User: The target is the His-Xaa-Ser system protein HxsD from Verrucomicrobiota.

Target sequence: MLSKFSIDYIVQPQHNVRVFTHYTDDPVEVEDFLMHLLVSRTRIVAIRHDSVALTGHQFDKLLKNAAERIASTLLRESLSLDAELVKLRFGFAA

Starting antibody Fv, each chain numbered sequentially: VH: QVQLVQSGAEVKKPGASVKVSCKAFGYTFLFYYIHWVRQAPGQGLEWVGWISPFSGYTRYAQKFQGRVTMTRDTSISTAYMELSRLRSDDTAVYYCARNLGHEFPIIASWGQGTMVTVSS VL: DIQMTQSPSSVSASVGDRVTIACQASQYISDYLNWYQQRPGKAPQLLIYAADSLESGVPSRFSGSGSGTDFTLTINSLQPEDFATYYCQQNFGTPWTFGGGTKLEIK

Predicted complex (target, then binder):
């Protein structure tokens, strides 16, 4: 059975142009993997749900959520705060 | 230059728990997945699961679900795997490993392994 | 779970020989197939990822091929240091699974 979600991405776009795909059934893993792609500056080609490519606001919302989690995590580490304090102090969504 | 250094060998009785540590050197711990793979004496390799040090997200092979817990302490660049309700068939060398590149869930750099022996 | 079947389970060969190891997946895995070498008493080492891409530092005598369900690892001109156990592994779907291994012995 095919996985519910897939994320297509390009590894080392300056040297090798090869599309890789990460598969998962877990939407939490989708956001986690996107965070890793963003911090590694990896080009994201497509995100699919049930084989249908996300476009527009759905795509942007997932990337915005991933970007906010990156920022929150880095602030937690740099300021030695817990997640609740970072959310309250910096106004990130719940 | 990537190095994963694991805790020492353990001898446990059936029913006990074991917690193996994996300290990372030579790279940014937060940005790479850590996998756990085991190998029973004279046998092949078996994937146990992975953890994202960034978020704490974990994925376990179904056969270990409910008995394994993977955690990490980002302040000391260390990942942990705890296996509970040990049985004699849990006797194995347990490896931690880092993925290849930030974006690849490909198992690449391995620790030296930790022998866990479960005997009466 | 995706089952990975390796053949042969062992092979005896001489230095200079060409050795081919087969790996078959129980379902389609595209090219999400990796090869590992494990020397006695050591941790496994990645040789090949994505079916045919050599890891950095791996000698060019190693090559991988295949797609879908059938894959091969080939060692051209076997060297003394190549006597080890070789594992294939799929990372197409969790749980990621390994083949049973192929032990390469000196003849």
């Amino acid at each position: 059975m095919l996985s519910k979600f897939s994320i297509d991405y390009i590894v080392q776009p300056q040297h090798n142009v090869r599309v890789f795909t990460h598969y998962t059934d877990d939407p939490v893993e989708v956001e986690d993997f996107l965070m890793h792609l963003l911090v590694s500056r990896t080009r994201i080609v497509a995100i699919r749900h049930d084989s249908v490519a996300l476009t527009g606001h759905q795509f942007d919302k997932l990337l915005k959520n991933a970007a906010e989690r990156i920022a929150s995590t880095l602030l937690r580490e740099s300021l030695s705060l817990d997640a609740e304090l970072v959310k309250l102090r910096f106004g990130f969504a719940a | 230059q990537v190095q994963l250094v694991q805790s020492g060998a353990e001898v446990k009785k059936p029913g006990a728990s074991v917690k193996v540590s994996c300290k990372a050197f030579g790279y940014t711990f937060l940005f790479y997945y850590i996998h756990w793979v085991r190998q029973a004496p004279g046998q092949g390799l078996e994937w146990v699961g992975w953890i994202s040090p960034f978020s704490g997200y974990t994925r376990y092979a179904q056969k270990f679900q409910g008995r394994v817990t993977m955690t990490r302490d980002t302040s000391i660049s260390t990942a942990y795997m705890e296996l509970s309700r040990l049985r004699s068939d849990d006797t194995a060398v347990y490896y931690c490993a880092r993925n290849l590149g930030h974006e690849f869930p490909i198992i690449a750099s391995w620790g030296q392994g930790t022998m866990v022996t479960v005997s009466s | 779970d995706i089952q990975m079947t390796q053949s042969p389970s062992s092979v005896s060969a001489s230095v200079g020989d060409r050795v081919t190891i087969a790996c078959q997946a129980s379902q389609y895995i595209s090219d999400y197939l990796n090869w590992y070498q494990q020397r006695p008493g050591k941790a496994p080492q990645l040789l090949i990822y994505a079916a045919d891409s050599l890891e950095s530092g791996v000698p060019s005598r190693f090559s991988g091929s295949g797609s879908g369900t059938d894959f091969t690892l080939t060692i051209n001109s076997l060297q003394p240091e190549d006597f080890a156990t070789y594992y294939c592994q799929q990372n197409f779907g969790t749980p990621w699974t390994f083949g049973g291994g192929t032990k390469l012995e000196i003849k």

Model: Every structure described here, and every gain, loss or lack of change, is computed rather than measured.

User: What does VH Phe54→Val with VH Tyr57→Asn do?

Model: Predicted affinity falls sharply. In the template, the best design so far, VH Phe54 rests against target Met35, Ile70 and Thr73. VH Tyr57 hydrogen-bonds to target Asp26 and Glu29 and lies along Val28, Glu29 and Asp32. The mutant cannot be placed reliably, but both smaller side chains probably cover less of this surface.

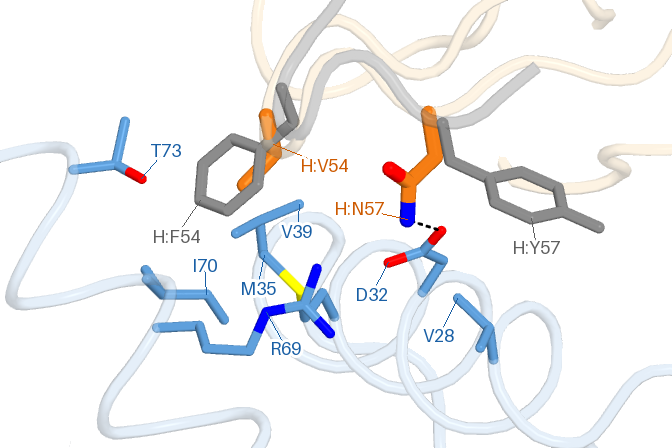
VH Phe54→Val and Tyr57→Asn near target Val28, Asp32, Met35 and Thr73, with old side chains gray, new ones orange and target residues blue. Dashes in these pictures mark polar contacts in a single prediction; some don't hold up in repeat predictions, and the text doesn't count them.

User: And VH Leu30→Lys with VH Tyr57→His?

Model: This mutant ranks far worse. VH Leu30 only grazes target Leu74, whereas VH Tyr57 has broad contacts to lose. With no dependable model of the new complex, the damage cannot be assigned to either mutation.

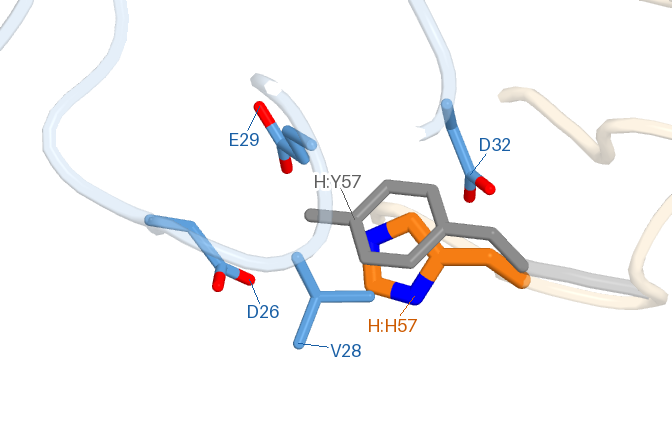
VH Tyr57→His beside target Asp26, Val28, Glu29 and Asp32.

User: What about VH Phe54→Asp with VH Tyr57→Arg?

Model: It is predicted to bind much worse. Its binding geometry is uncertain, but two contacting rings are gone, and a carboxylate is probably costly to bury against target Met35 and Ile70.

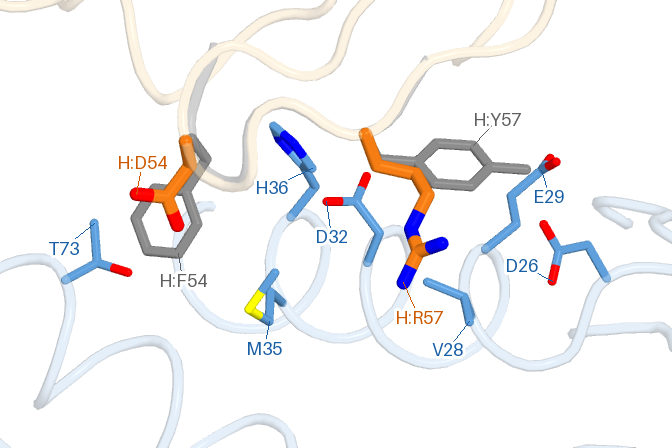
VH Phe54→Asp and Tyr57→Arg laid onto the template's pose, near target Asp26, Asp32 and Met35.

User: How does VH Phe31→Met with VH Tyr57→Glu fare?

Model: Predicted affinity falls steeply. VH Phe31 touches target Val39 and makes a backbone hydrogen bond to His36. The new contacts are unresolved, though glutamate at VH 57 would plausibly be repelled by target Asp26, Glu29 and Asp32.

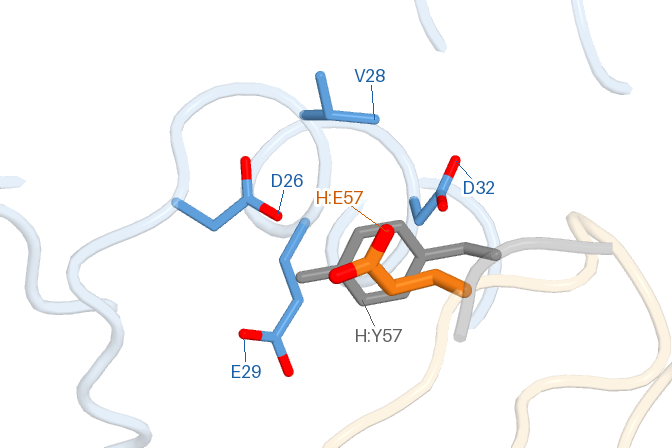
VH Tyr57→Glu among target Asp26, Val28, Glu29 and Asp32.

User: What happens with VH Tyr32→Phe and VH Tyr33→Asp?

Model: The pair ranks far worse. VH Tyr32 has no stable target contact, but VH Tyr33 hydrogen-bonds to target Asp32 and leans on His36. No trustworthy pose emerges; placing another negative charge near target Asp32 is a likely problem.

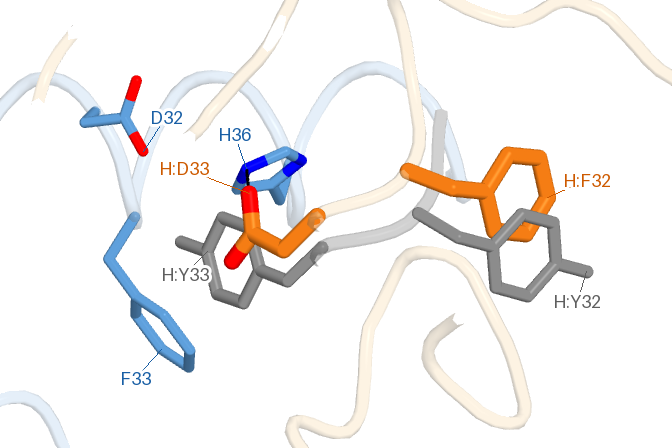
VH Tyr32→Phe and Tyr33→Asp with target Asp32, Phe33 and His36.

User: And VH Phe31→Tyr with VH Tyr57→His?

Model: This one is predicted to bind worse. VH Tyr31 preserves the phenylalanine's contacts. VH His57 still lies against target Val28, Glu29 and Asp32, but without hydrogen bonds to Asp26 and Glu29. Its smaller, more polar ring may suit this surface less well, although neither mutation is tested alone.

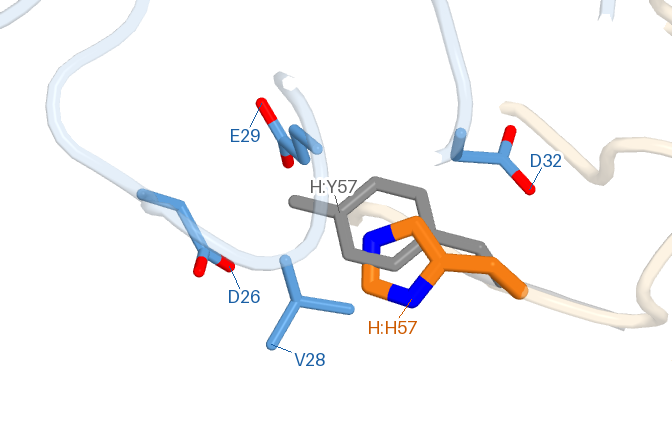
VH Tyr57→His against target Asp26, Val28, Glu29 and Asp32.

User: What comes of VH Phe54→Trp with VL Phe92→Trp?

Model: Predicted affinity falls. VH Trp54 keeps target Met35 but exchanges Ile70 and Thr73 for Arg69, while VL Trp92 loses the contact with target Tyr23. The binder shifts, breaking hydrogen bonds from VH Tyr57 to target Glu29 and from VH Thr74 to target Glu77. The bigger rings may not fit the original arrangement.

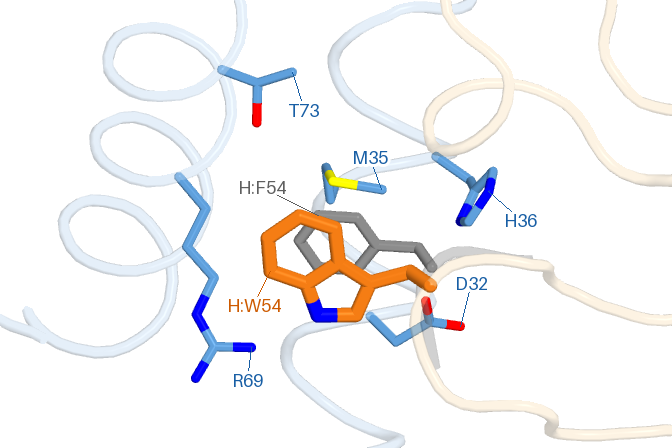
VH Phe54→Trp near target Met35, Arg69 and Thr73, with the old binder laid onto the new pose.

User: How about VH Tyr57→Arg with VL Tyr32→Lys?

Model: The mutant ranks worse. VH Arg57 forms salt bridges with target Asp26 and Asp32 but leaves Glu29, and VH Tyr33 loses its hydrogen bond to target Asp32. VL Lys32 retains the bond to the backbone of target Thr21 and packs against Tyr23 instead of Thr21. Complementary charge may be a poor substitute for the ring at VH 57.

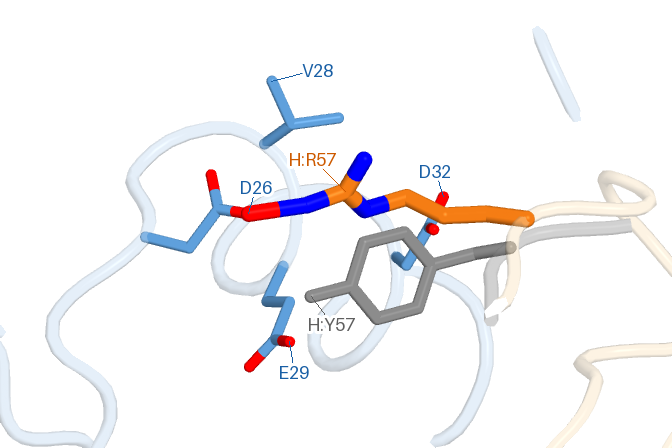
VH Tyr57→Arg beside target Asp26, Val28, Glu29 and Asp32.

User: What about VH His102→Pro with VH Phe104→Leu?

Model: Predicted affinity rises, and this mutant becomes the template. In CDR-H3, VH Pro102 keeps the contact with target Ser40, while VH Leu104 settles against target Phe20, where phenylalanine only brushed Tyr9. VH Glu103 moves from target Val11 to Ser40, and VH Pro105 reaches target Phe33. Together the mutations may seat the loop better.

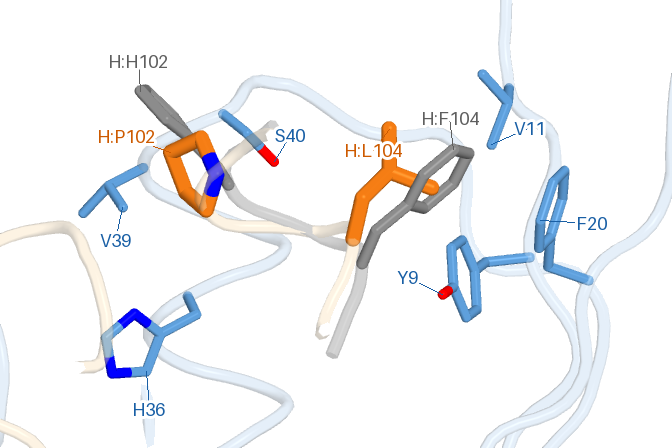
VH His102→Pro and Phe104→Leu with target Tyr9, Val11, Phe20 and Ser40.

User: And VL Tyr32→Lys with VL Ser53→Glu?

Model: It is predicted to bind better, so both mutations join the template. VL Glu53 replaces serine's hydrogen bond to target Arg18 with a salt bridge and packs against Pro13 and Arg18. VL Lys32 keeps the bond to target Thr21 and adds contact with Tyr23. Nearby, VL Tyr49 meets target Phe20, and the VL Leu54 backbone bonds to target Gln14. Since VL Lys32 also appears in a losing mutant, its own contribution is unclear.

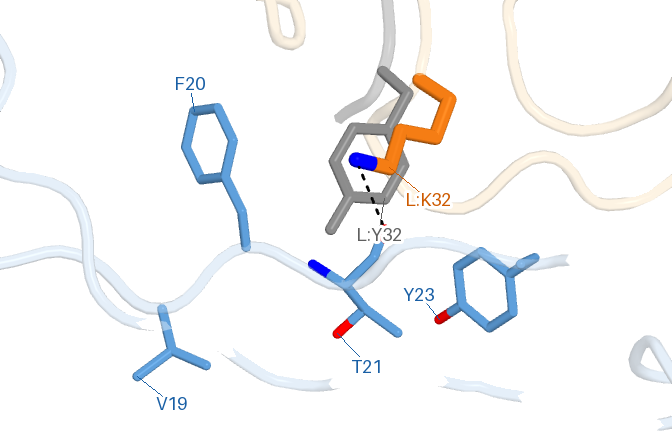
VL Tyr32→Lys near target Phe20, Thr21 and Tyr23.

User: What does VH Phe54→Tyr with VH Ser55→Arg do?

Model: Predicted affinity falls a long way. VH Tyr54 hydrogen-bonds to target Thr73 and the Arg69 backbone, but gives up packing against His36, Val39 and Ile70. VH Arg55 trades serine's bond to target Asp32 for one to the Val28 backbone and a salt bridge with Glu31, yet sits close to positively charged Arg69. Lost packing and repulsion may outweigh the new bonds.

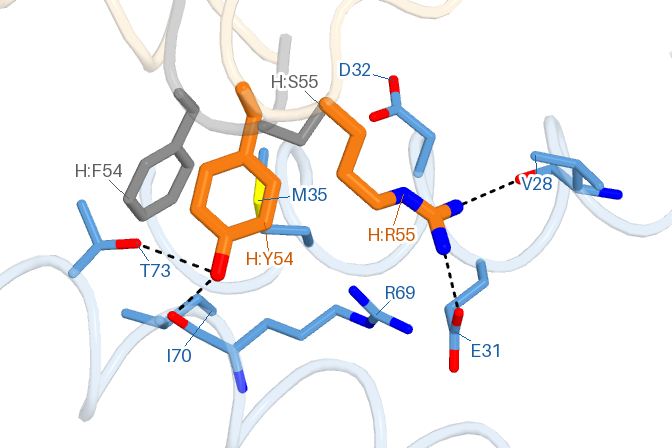
VH Phe54→Tyr and Ser55→Arg among target Glu31, Asp32, Met35, Arg69 and Thr73.

User: And VH Phe54→Tyr with VH Leu104→Tyr?

Model: That combination ranks far worse. VH Tyr104 keeps target Phe20 and adds Val11, but VH Tyr54 again bonds to the target Arg69 backbone, leaving His36, Val39, Ile70 and Thr73. Two large losses sharing this mutation suggest that the mostly nonpolar patch accommodates its hydroxyl poorly.

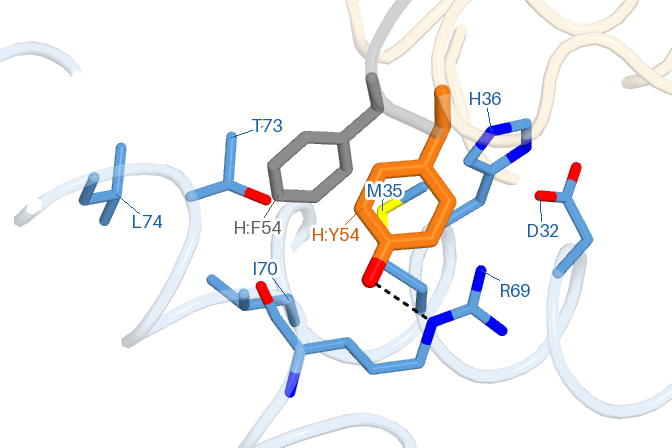
VH Phe54→Tyr with target Met35, His36, Arg69, Ile70 and Thr73.

User: How does VH Pro102→Asn with VL Ser30→Arg fare?

Model: It is predicted to bind worse. VH Asn102 swaps proline's packing against target Ser40 for hydrogen bonds to His36 and Ser40. VL Arg30 bonds to target Thr21 and Tyr23, where serine hardly reached Tyr23. Apart from VH Leu30 leaving target Thr73, the contacts do not explain the decline; proline's rigidity may matter.

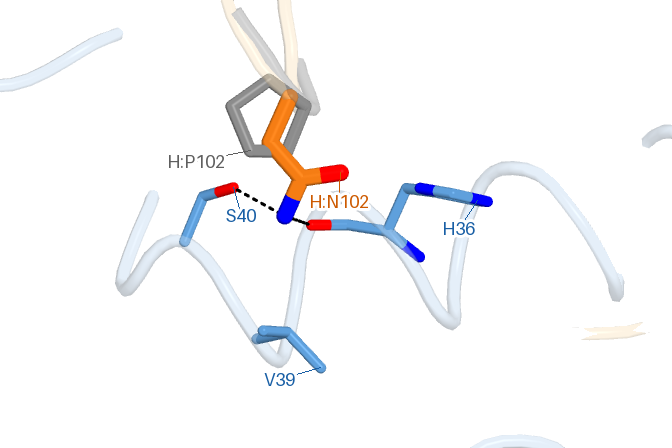
VH Pro102→Asn beside target His36, Val39 and Ser40.

User: What about VH Leu104→Ile with VL Glu53→Asp?

Model: Predicted affinity falls. VH Ile104 only skims target Phe20, which leucine packed against. VL Asp53 keeps the salt bridge to target Arg18 but loses the packing with Pro13 and Arg18, and VL Leu54 no longer bonds to target Gln14. Branching and reach seem to matter even when the chemistry is conserved.

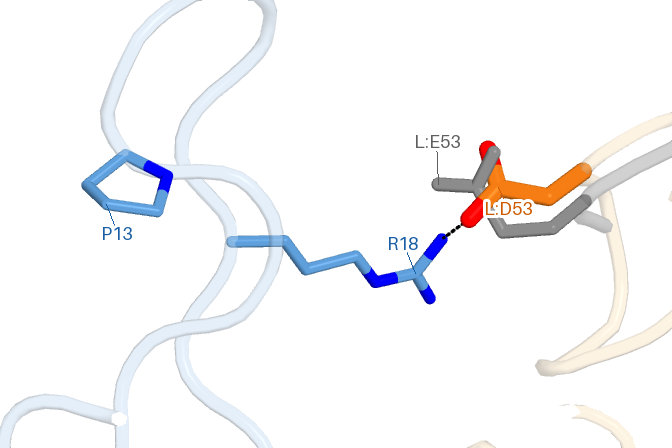
VL Glu53→Asp next to target Pro13 and Arg18.

User: What happens with VH Phe54→Leu and VH Pro105→Asn?

Model: The mutant ranks better and becomes the template. VH Leu54 holds target Met35, His36 and Val39 while releasing Ile70 and Thr73, and VH Asn105 loses proline's contact with target Phe33. Meanwhile, VH Ser52 gains a hydrogen bond to target Asp32, and VH Ser55 meets target Met35. CDR-H2 may sit more snugly, since the mutated residues' own contacts do not account for the gain.

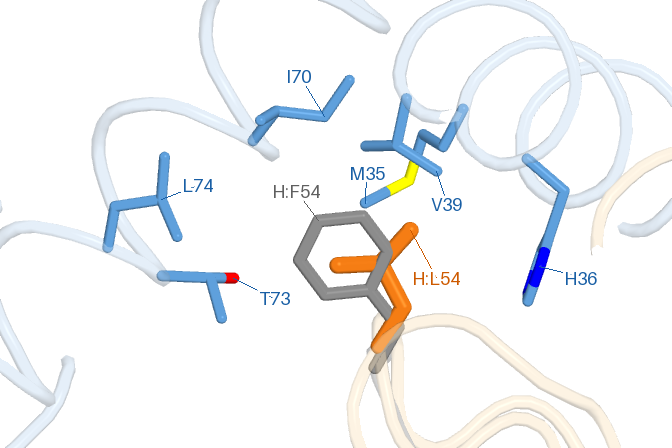
VH Phe54→Leu against target Met35, His36, Val39, Ile70 and Thr73.

User: And VH Ser55→Phe with VH Leu104→Ile?

Model: This pair is predicted to bind worse. VH Phe55 spreads over target Glu31, Asp32, Met35 and Arg69 but cannot make serine's hydrogen bond to Asp32. VH Leu54 moves off target His36 and Val39 toward Thr73, and VH Ile104 loosens leucine's hold on target Val11 and Phe20. Either mutation could be responsible.

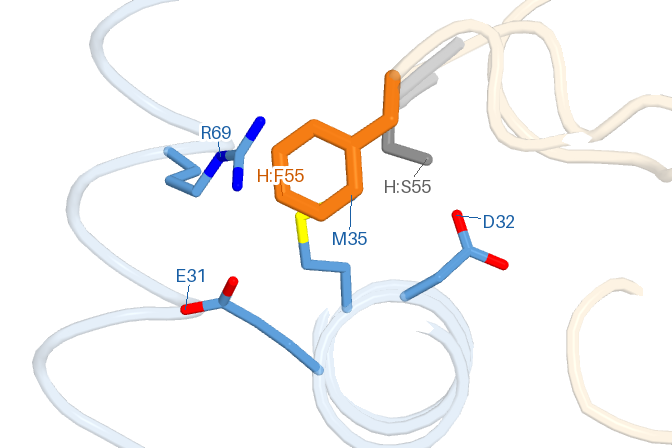
VH Ser55→Phe among target Glu31, Asp32, Met35 and Arg69.

User: How about VH Tyr33→Asn with VH Tyr57→Phe?

Model: Predicted affinity is essentially unchanged, and the template stays. VH Asn33 hydrogen-bonds to target His36, replacing tyrosine's bond to Asp32 and its packing against Phe33 and His36. VH Phe57 loses the bonds to target Asp26 and Glu29 but still covers Val28, Glu29 and Asp32. This suggests the ring matters more than the hydroxyl at VH 57, though the mutations could offset each other.

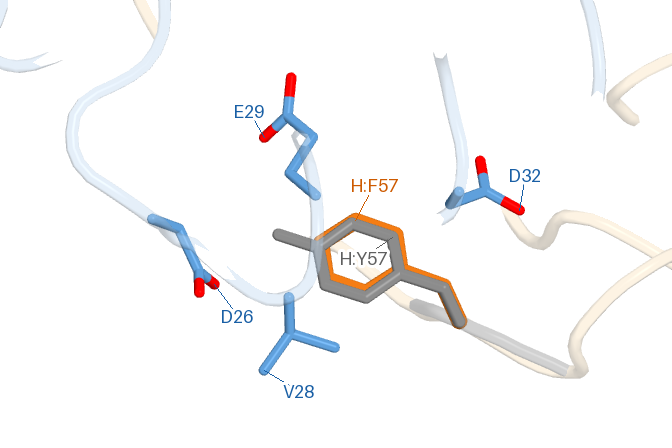
VH Tyr57→Phe beside target Asp26, Val28, Glu29 and Asp32.

User: Which design ranks best overall?

Model: The one carrying VH Phe54→Leu, His102→Pro, Phe104→Leu and Pro105→Asn, with VL Tyr32→Lys and Ser53→Glu. It is predicted to bind far better than the start.

Its sequence: VH: QVQLVQSGAEVKKPGASVKVSCKAFGYTFLFYYIHWVRQAPGQGLEWVGWISPLSGYTRYAQKFQGRVTMTRDTSISTAYMELSRLRSDDTAVYYCARNLGPELNIIASWGQGTMVTVSS VL: DIQMTQSPSSVSASVGDRVTIACQASQYISDKLNWYQQRPGKAPQLLIYAADELESGVPSRFSGSGSGTDFTLTINSLQPEDFATYYCQQNFGTPWTFGGGTKLEIK

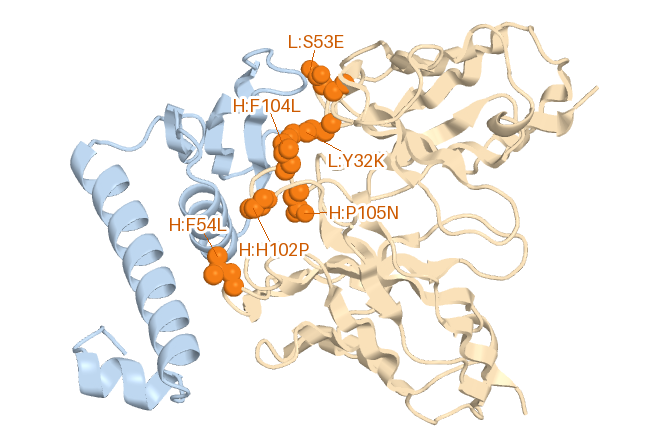
The whole final complex, with the target pale blue, the binder pale orange and side chains that differ from the start as orange spheres.

User: What does this target want from a binder?

Model: The mutations come in pairs, so preferences at single positions are inferences. Along the target's acidic stretch from Asp26 to Asp32, the predictions favor tyrosine or phenylalanine at VH 57, small hydrogen-bonding serines at VH 52 and 55, and a neutral hydrogen-bonding residue at VH 33. Against target Met35, His36 and Val39, they favor a nonpolar side chain at VH 54, with leucine in the best design.

In CDR-H3, they favor proline at VH 102 beside target Ser40 and leucine at VH 104 against target Val11 and Phe20. On the light chain, they favor glutamate at VL 53, joining VL Asp31 and Asp52 around target Arg18, with VL Lys32 and Phe92 against target Tyr23.

The predictions disfavor acidic residues at VH 33, 54 and 57; valine, tyrosine or tryptophan at VH 54; bulky residues at VH 55; asparagine, histidine or arginine at VH 57; and isoleucine at VH 104. Extra hydrogen bonds and salt bridges tend not to raise predicted affinity when existing packing is lost.